# Shaping a nanobody against a feather star protein

A methionine sits on a loop of the myelin P2-like protein from Comatulida, at a site where hydrophobic helix residues meet strands rich in serine and threonine. Here a nanobody is mutated against that site step by step, always starting from the best design so far. All structures and binding effects are computed predictions, and none is measured in the lab.

Target sequence: MPSADKFVGVYGLHKSENFDEYMKALGVGMILRNLGNTAKPTLTVTANGDSLKFFSQTTLKNTTIEFTIGKEAESSTMDGRKIKSTVVWDGEKLKEVQVSVDGKGKTTTIEREMNDEGDLVITCTVDNIVGVRVYRKK

Starting nanobody: EVQLQESGGGLVQAGGSLRLSCAASGSIANIEYIGWYRQAPGKQREVVAVISRSGSGMYVDSVKGRFTISRDNAKNTVYLQMNSLKPEDTAVYYCNVIDFGLFGAGEWGKGTLVTVSS

Computed backbone of the complex, before any changes:
Amino acid sequence: MPSADKFVGVYGLHKSENFDEYMKALGVGMILRNLGNTAKPTLTVTANGDSLKFFSQTTLKNTTIEFTIGKEAESSTMDGRKIKSTVVWDGEKLKEVQVSVDGKGKTTTIEREMNDEGDLVITCTVDNIVGVRVYRKK
Amino acid sequence: EVQLQESGGGLVQAGGSLRLSCAASGSIANIEYIGWYRQAPGKQREVVAVISRSGSGMYVDSVKGRFTISRDNAKNTVYLQMNSLKPEDTAVYYCNVIDFGLFGAGEWGKGTLVTVSS
């Protein structure tokens, strides 16, 4: 039985592959894409049972993502679009499907897994575009 | 926990000016990017301006030369000075932190309504 505790940690962005094309496929404008391509965020992950919290800065609620595995939630993308998502286990991975609230946006998939080196690997897919972000423990 | 609150909206004639404020309940000095967004009726929320930690402003083309984003770290406030307002600038304006470590934004404030009449 997989446990969310394996994702707990403080990470720095180690590698980013094809993220510009992923953002472009979502219609993210050039300002946010340029910033996203050069940013090197720190990511903190905590867990309490099936509930996970991801945040980049400890003092800002605006930069915290929370979800409970199996529960649908509403949130927004980095460019401000409203989405619904559910996160479920797919083997050892967490799989999140994000759909637009208005039904007119593209559907995206986010997968989160640990690799053999202990990195948090986040894979984002829209259409046939796959972006990969690798976070390494600090 | 730091929260952001928008203010300064109102009704203004075309060609007029308004200054919006984004007040934080705590320090913004170490926040990399803060943006102003707007949402017009029936449209998706969109970014209009972003300010970096160093104070460099970035703008979408539709507001370049008319809007100025600024930050005052001593007051923990980000401003959007809007000049030469047009009816198409009518929207609810929101501020939020922009963070590329997350695949979503956190919570949003209630925003501040700007109505530009002809």

Residues are numbered sequentially along each chain, with no antibody numbering scheme.

## CDR3 and its surroundings

What happens with D99->G and G106->P in CDR3, the nanobody's third binding loop? D99 hydrogen-bonds to target S56 and rests against T63, while G106 shares a backbone hydrogen bond with target N62. Computed binding goes down sharply, and no reliable pose emerges. Losing the aspartate or proline's lack of a backbone NH could be responsible.

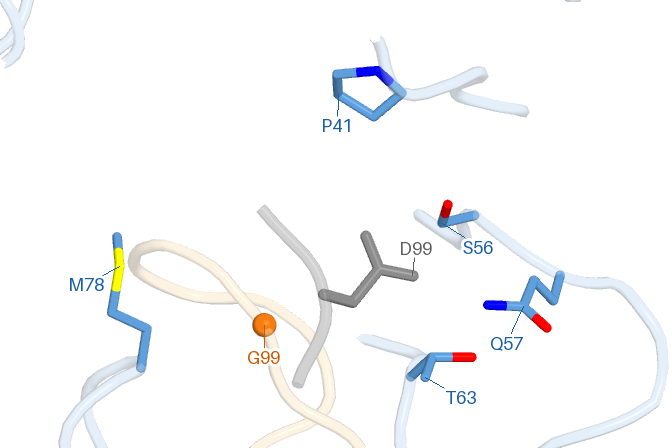
D99->G, overlaid on the earlier pose near target S56 and T63, with the old side chain gray, the new orange and target residues blue. Only one of the repeated predictions is pictured each time, with dashes for its possible hydrogen bonds; the text counts only contacts that most of the models share.

How do V97->P and F100->I fare? V97 touches target L60, and F100 contacts target L32, L35, G36, A39 and M78. The pair underperforms badly in silico. The model finds no convincing pose, and the two effects cannot be separated here.

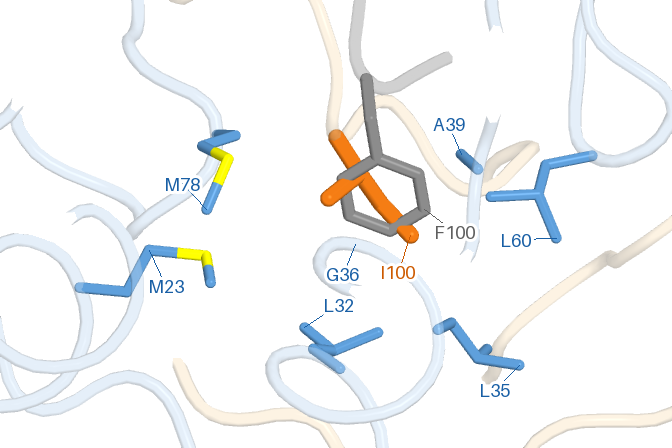
F100->I near target L32, L35 and M78.

What does L102->S do to a leucine nestled among target L43, F54, F55, T63, T64 and I65? The variant is predicted to bind far more weakly. Serine reaches only I65, probably leaving a largely hydrophobic pocket underfilled.

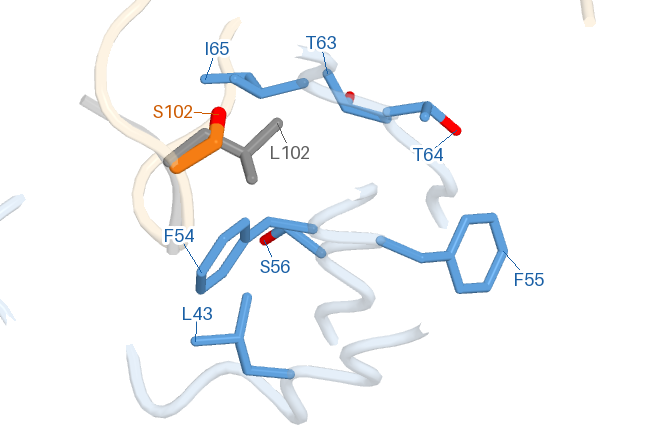
L102->S near target L43, F54 and I65.

And L102->N, in the same pocket? Computed binding goes down, though less steeply. Asparagine touches target F54, S56 and I65 and hydrogen-bonds to T63 and the F54 backbone. Its size may recover some packing, but polar bonds apparently cannot replace a buried leucine.

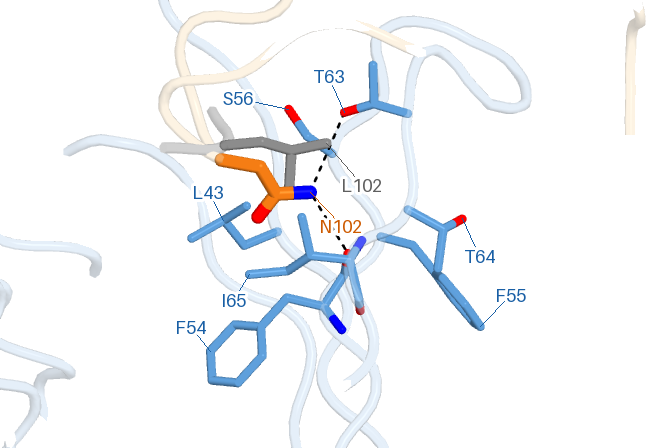
L102->N near target F54, T63 and I65.

What if D99->S alone changes the contact with target S56 and T63? By the model, the nanobody is much less likely to bind, and its placement becomes uncertain. Serine can also form hydrogen bonds, so aspartate's reach or charge probably matters.

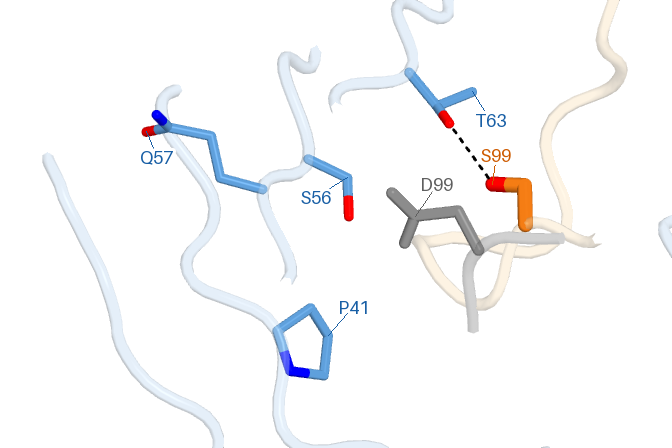
D99->S near target S56 and T63.

What about Y33->K in CDR1 with N96->L in CDR3? Y33 leans on target L35, and N96 hydrogen-bonds to target N62. Together the mutations are predicted to destabilize the complex severely, leaving no trustworthy pose. Either the lost ring or the lost amide could contribute.

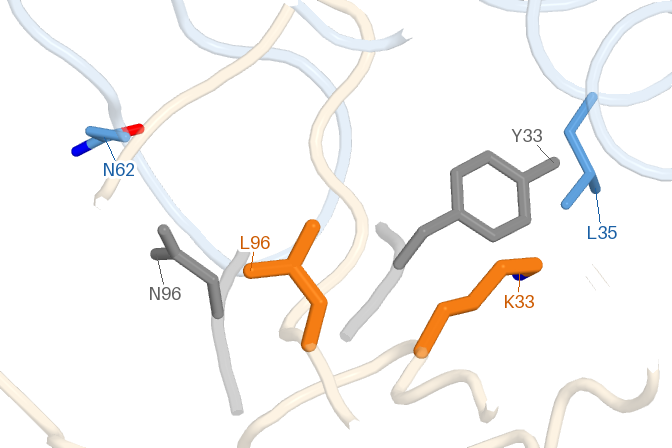
Y33->K and N96->L near target L35 and N62.

## Along the target's strands

What comes of G101->R, where the nanobody's glycine only grazes target P41, L43 and Y135? Computed binding stays about level, so the starting design remains the best so far. Arginine meets target L43 and F55 and bonds to the F54 and T63 backbones. Nanobody W108 loses touch with target G80, which may offset those gains.

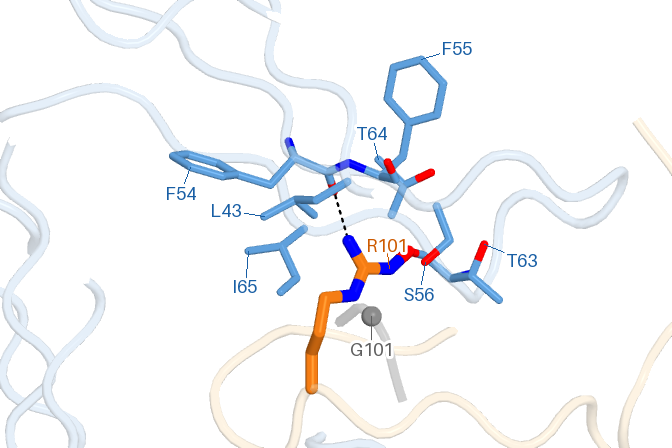
G101->R near target L43, F54 and T63, with the old binder overlaid on the new pose.

How does the complex respond to E32->L and G104->M? Nanobody E32 has no consistent partner, and G104 just brushes target I65, S76, T77 and M78. This design outperforms the start in silico, and both mutations are kept. The new leucine touches target T59, the methionine lies against I65 and S76, and nanobody Q44 and R45 gain hydrogen bonds to target D79 and G80. Filling empty space plausibly helps, though neither mutation can claim the credit alone.

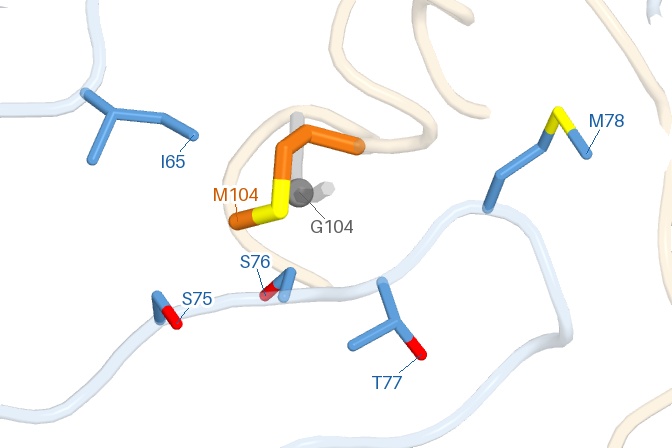
G104->M near target I65 and S76.

What follows from A105->P, where the nanobody's backbone hydrogen-bonds to that of target S76? The variant is predicted to bind more weakly and is dropped. That bond disappears, along with those from nanobody Q44 and R45. Proline's rigid ring and missing NH probably suit this backbone pairing poorly.

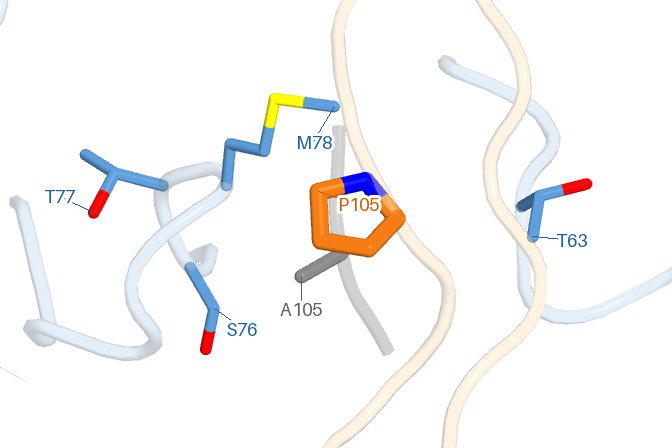
A105->P near target S76 and T77.

What does M104->R make of methionine's place against target I65 and S76? Computed binding goes up, giving a new best design so far. Arginine keeps the I65 contact, and nanobody V97 gains one with target L60. A long chain with a charged tip may suit this partly polar spot, though these contacts alone do not explain the gain.

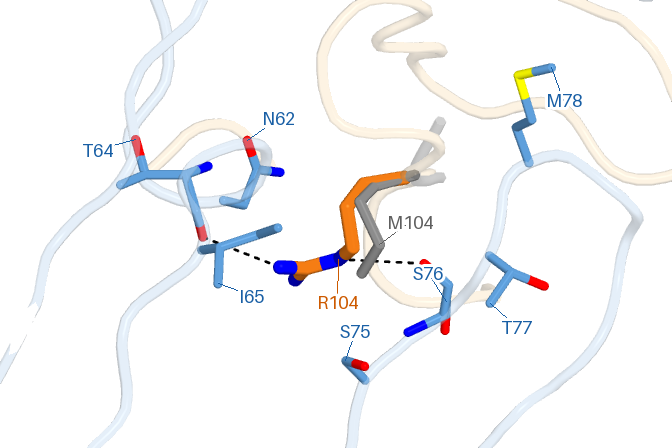
M104->R near target I65, S75 and S76.

## Beside the target's helices

What happens with F103->Y and G106->H? F103 now sits among target F19, M23, L26, M78 and D79 and bonds backbone to backbone with M78, while G106 skims target N62 and S76. The pair underperforms in silico and is discarded. The pose shifts, with tyrosine hydrogen-bonding to target R133 and Y135 and histidine touching T63. The new bonds may not repay the lost grip on M78, but either mutation could cause the shift.

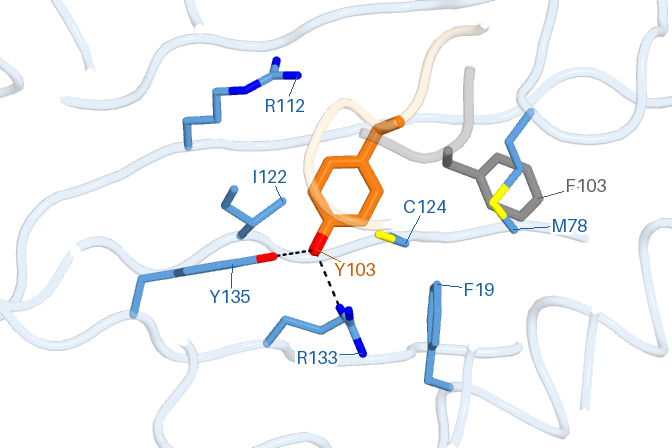
F103->Y near target F19, R133 and Y135.

How does F100->I do on its own, replacing a ring that touches target L32, L35, G36 and M78? It is predicted to stabilize the complex and is carried forward. Isoleucine keeps L35 and M78, while nanobody I98 picks up target L32, so the smaller side chain may let its neighbor settle in. This points to V97->P as the problem in the earlier pair, although the background has since changed.

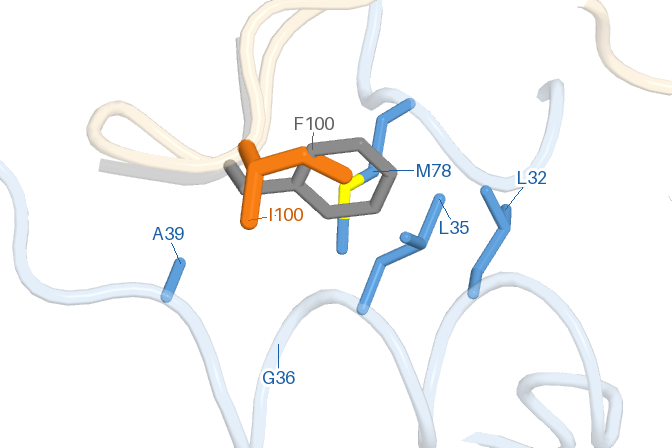
F100->I near target L32, L35 and M78.

## CDR1 and the strand-facing side of CDR3

What changes with nanobody L32->H, now that this leucine only just reaches target Q57? Predicted binding is essentially unchanged, and leucine stays. Histidine contacts target T58, but this position seems to contribute little.

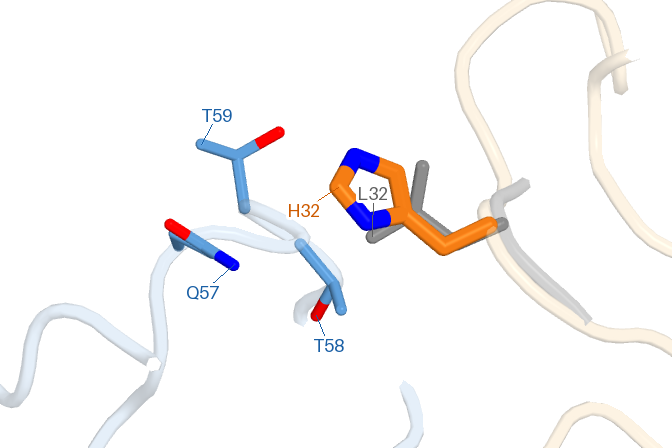
L32->H near target Q57, T58 and T59.

What about R104->V? In the best design so far, the arginine lies along target T63 and I65, hydrogen-bonds to S75 and forms a salt bridge with E96. The valine variant is less likely to bind, by the model. It keeps both packing contacts but neither polar one, suggesting that arginine's tip matters.

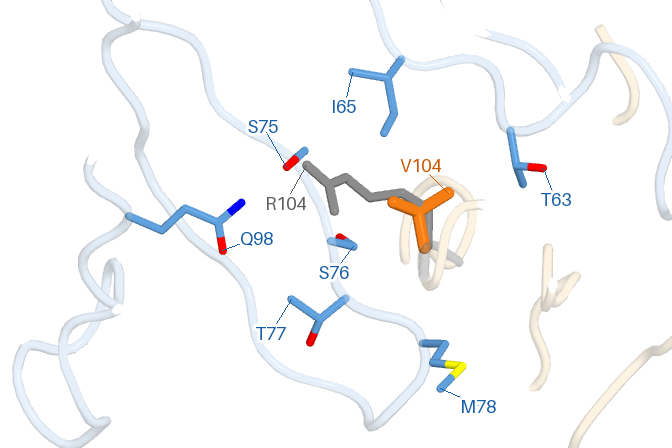
R104->V near target T63, I65 and S75.

What is the effect of nanobody I31->V, which trims a side chain resting on target L60? Computed binding holds about steady, and isoleucine is retained. Valine still reaches L60, so the extra carbon appears dispensable.

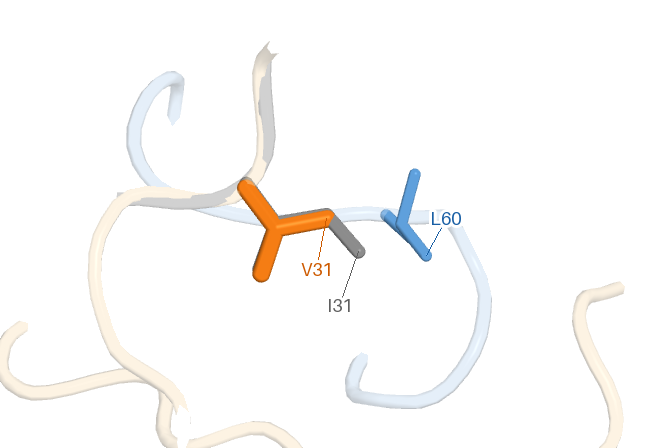
I31->V beside target L60.

How do D99->L and R104->I work together? D99 now hydrogen-bonds to target T63, and R104 engages target T63, I65, S75 and E96. The result is predicted to bind much more weakly. Leucine touches T63 and isoleucine touches I65, but the polar bonds vanish. That loss is the likely cause, in line with the earlier single mutations at both positions.

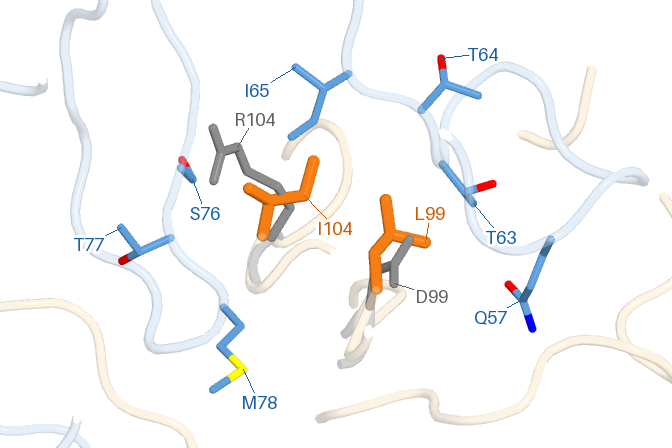
D99->L and R104->I near target T63 and I65.

And A105->G, at the backbone pairing with target S76? It underperforms in silico, so alanine stays. The hydrogen bond survives, but nanobody V97 and R104 lose contact with target N62 and T63, respectively. Glycine may loosen the loop, whereas alanine steadies it and keeps the NH that proline lacks.

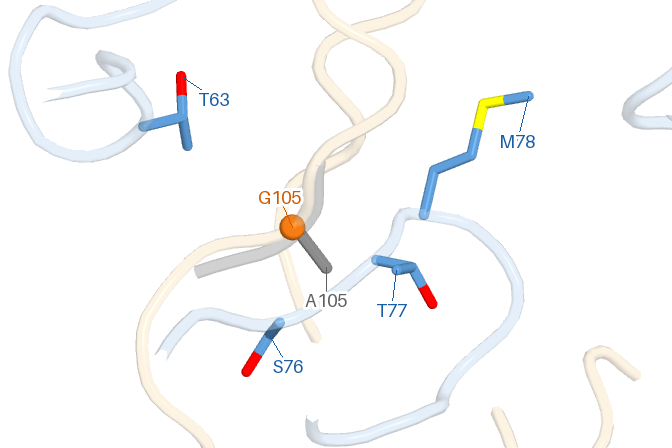
A105->G near target S76 and T77.

## The whole interface

The best design overall carries E32->L, F100->I and G104->R, the last by way of methionine. It far outperforms the start in silico, and its interface is modelled with confidence.

Final nanobody: EVQLQESGGGLVQAGGSLRLSCAASGSIANILYIGWYRQAPGKQREVVAVISRSGSGMYVDSVKGRFTISRDNAKNTVYLQMNSLKPEDTAVYYCNVIDIGLFRAGEWGKGTLVTVSS

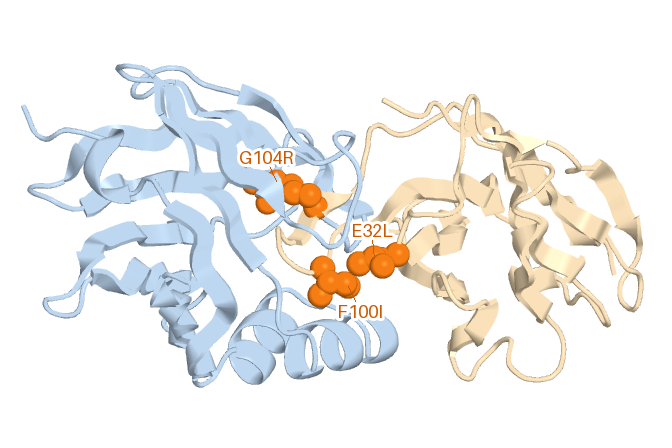
The final complex, with the target pale blue, the nanobody pale orange and side chains that differ from the start as orange spheres.

The predictions favor a binder whose CDR3 carries the interface with three hydrophobic side chains: isoleucine at 100 against target L35 and M78, leucine at 102 against F54, F55 and I65, and phenylalanine at 103 against M23, L26 and M78. Beside them, they favor aspartate at 99 to bond with target T63, arginine at 104 to reach S75 and E96, and alanine at 105 for backbone pairing with S76. Nanobody Y33 adds contact with target L35, while nanobody positions 31 and 32 tolerate some change.

The same predictions argue against small or polar replacements for L102, against removing the charged groups at 99 and 104, and against proline or glycine at 105. Every design that adds a proline to CDR3 underperforms, though only one tests it alone. Extra hydrogen bonds are no guarantee of better computed binding, and seem most useful when the surrounding packing and backbone pairing stay intact.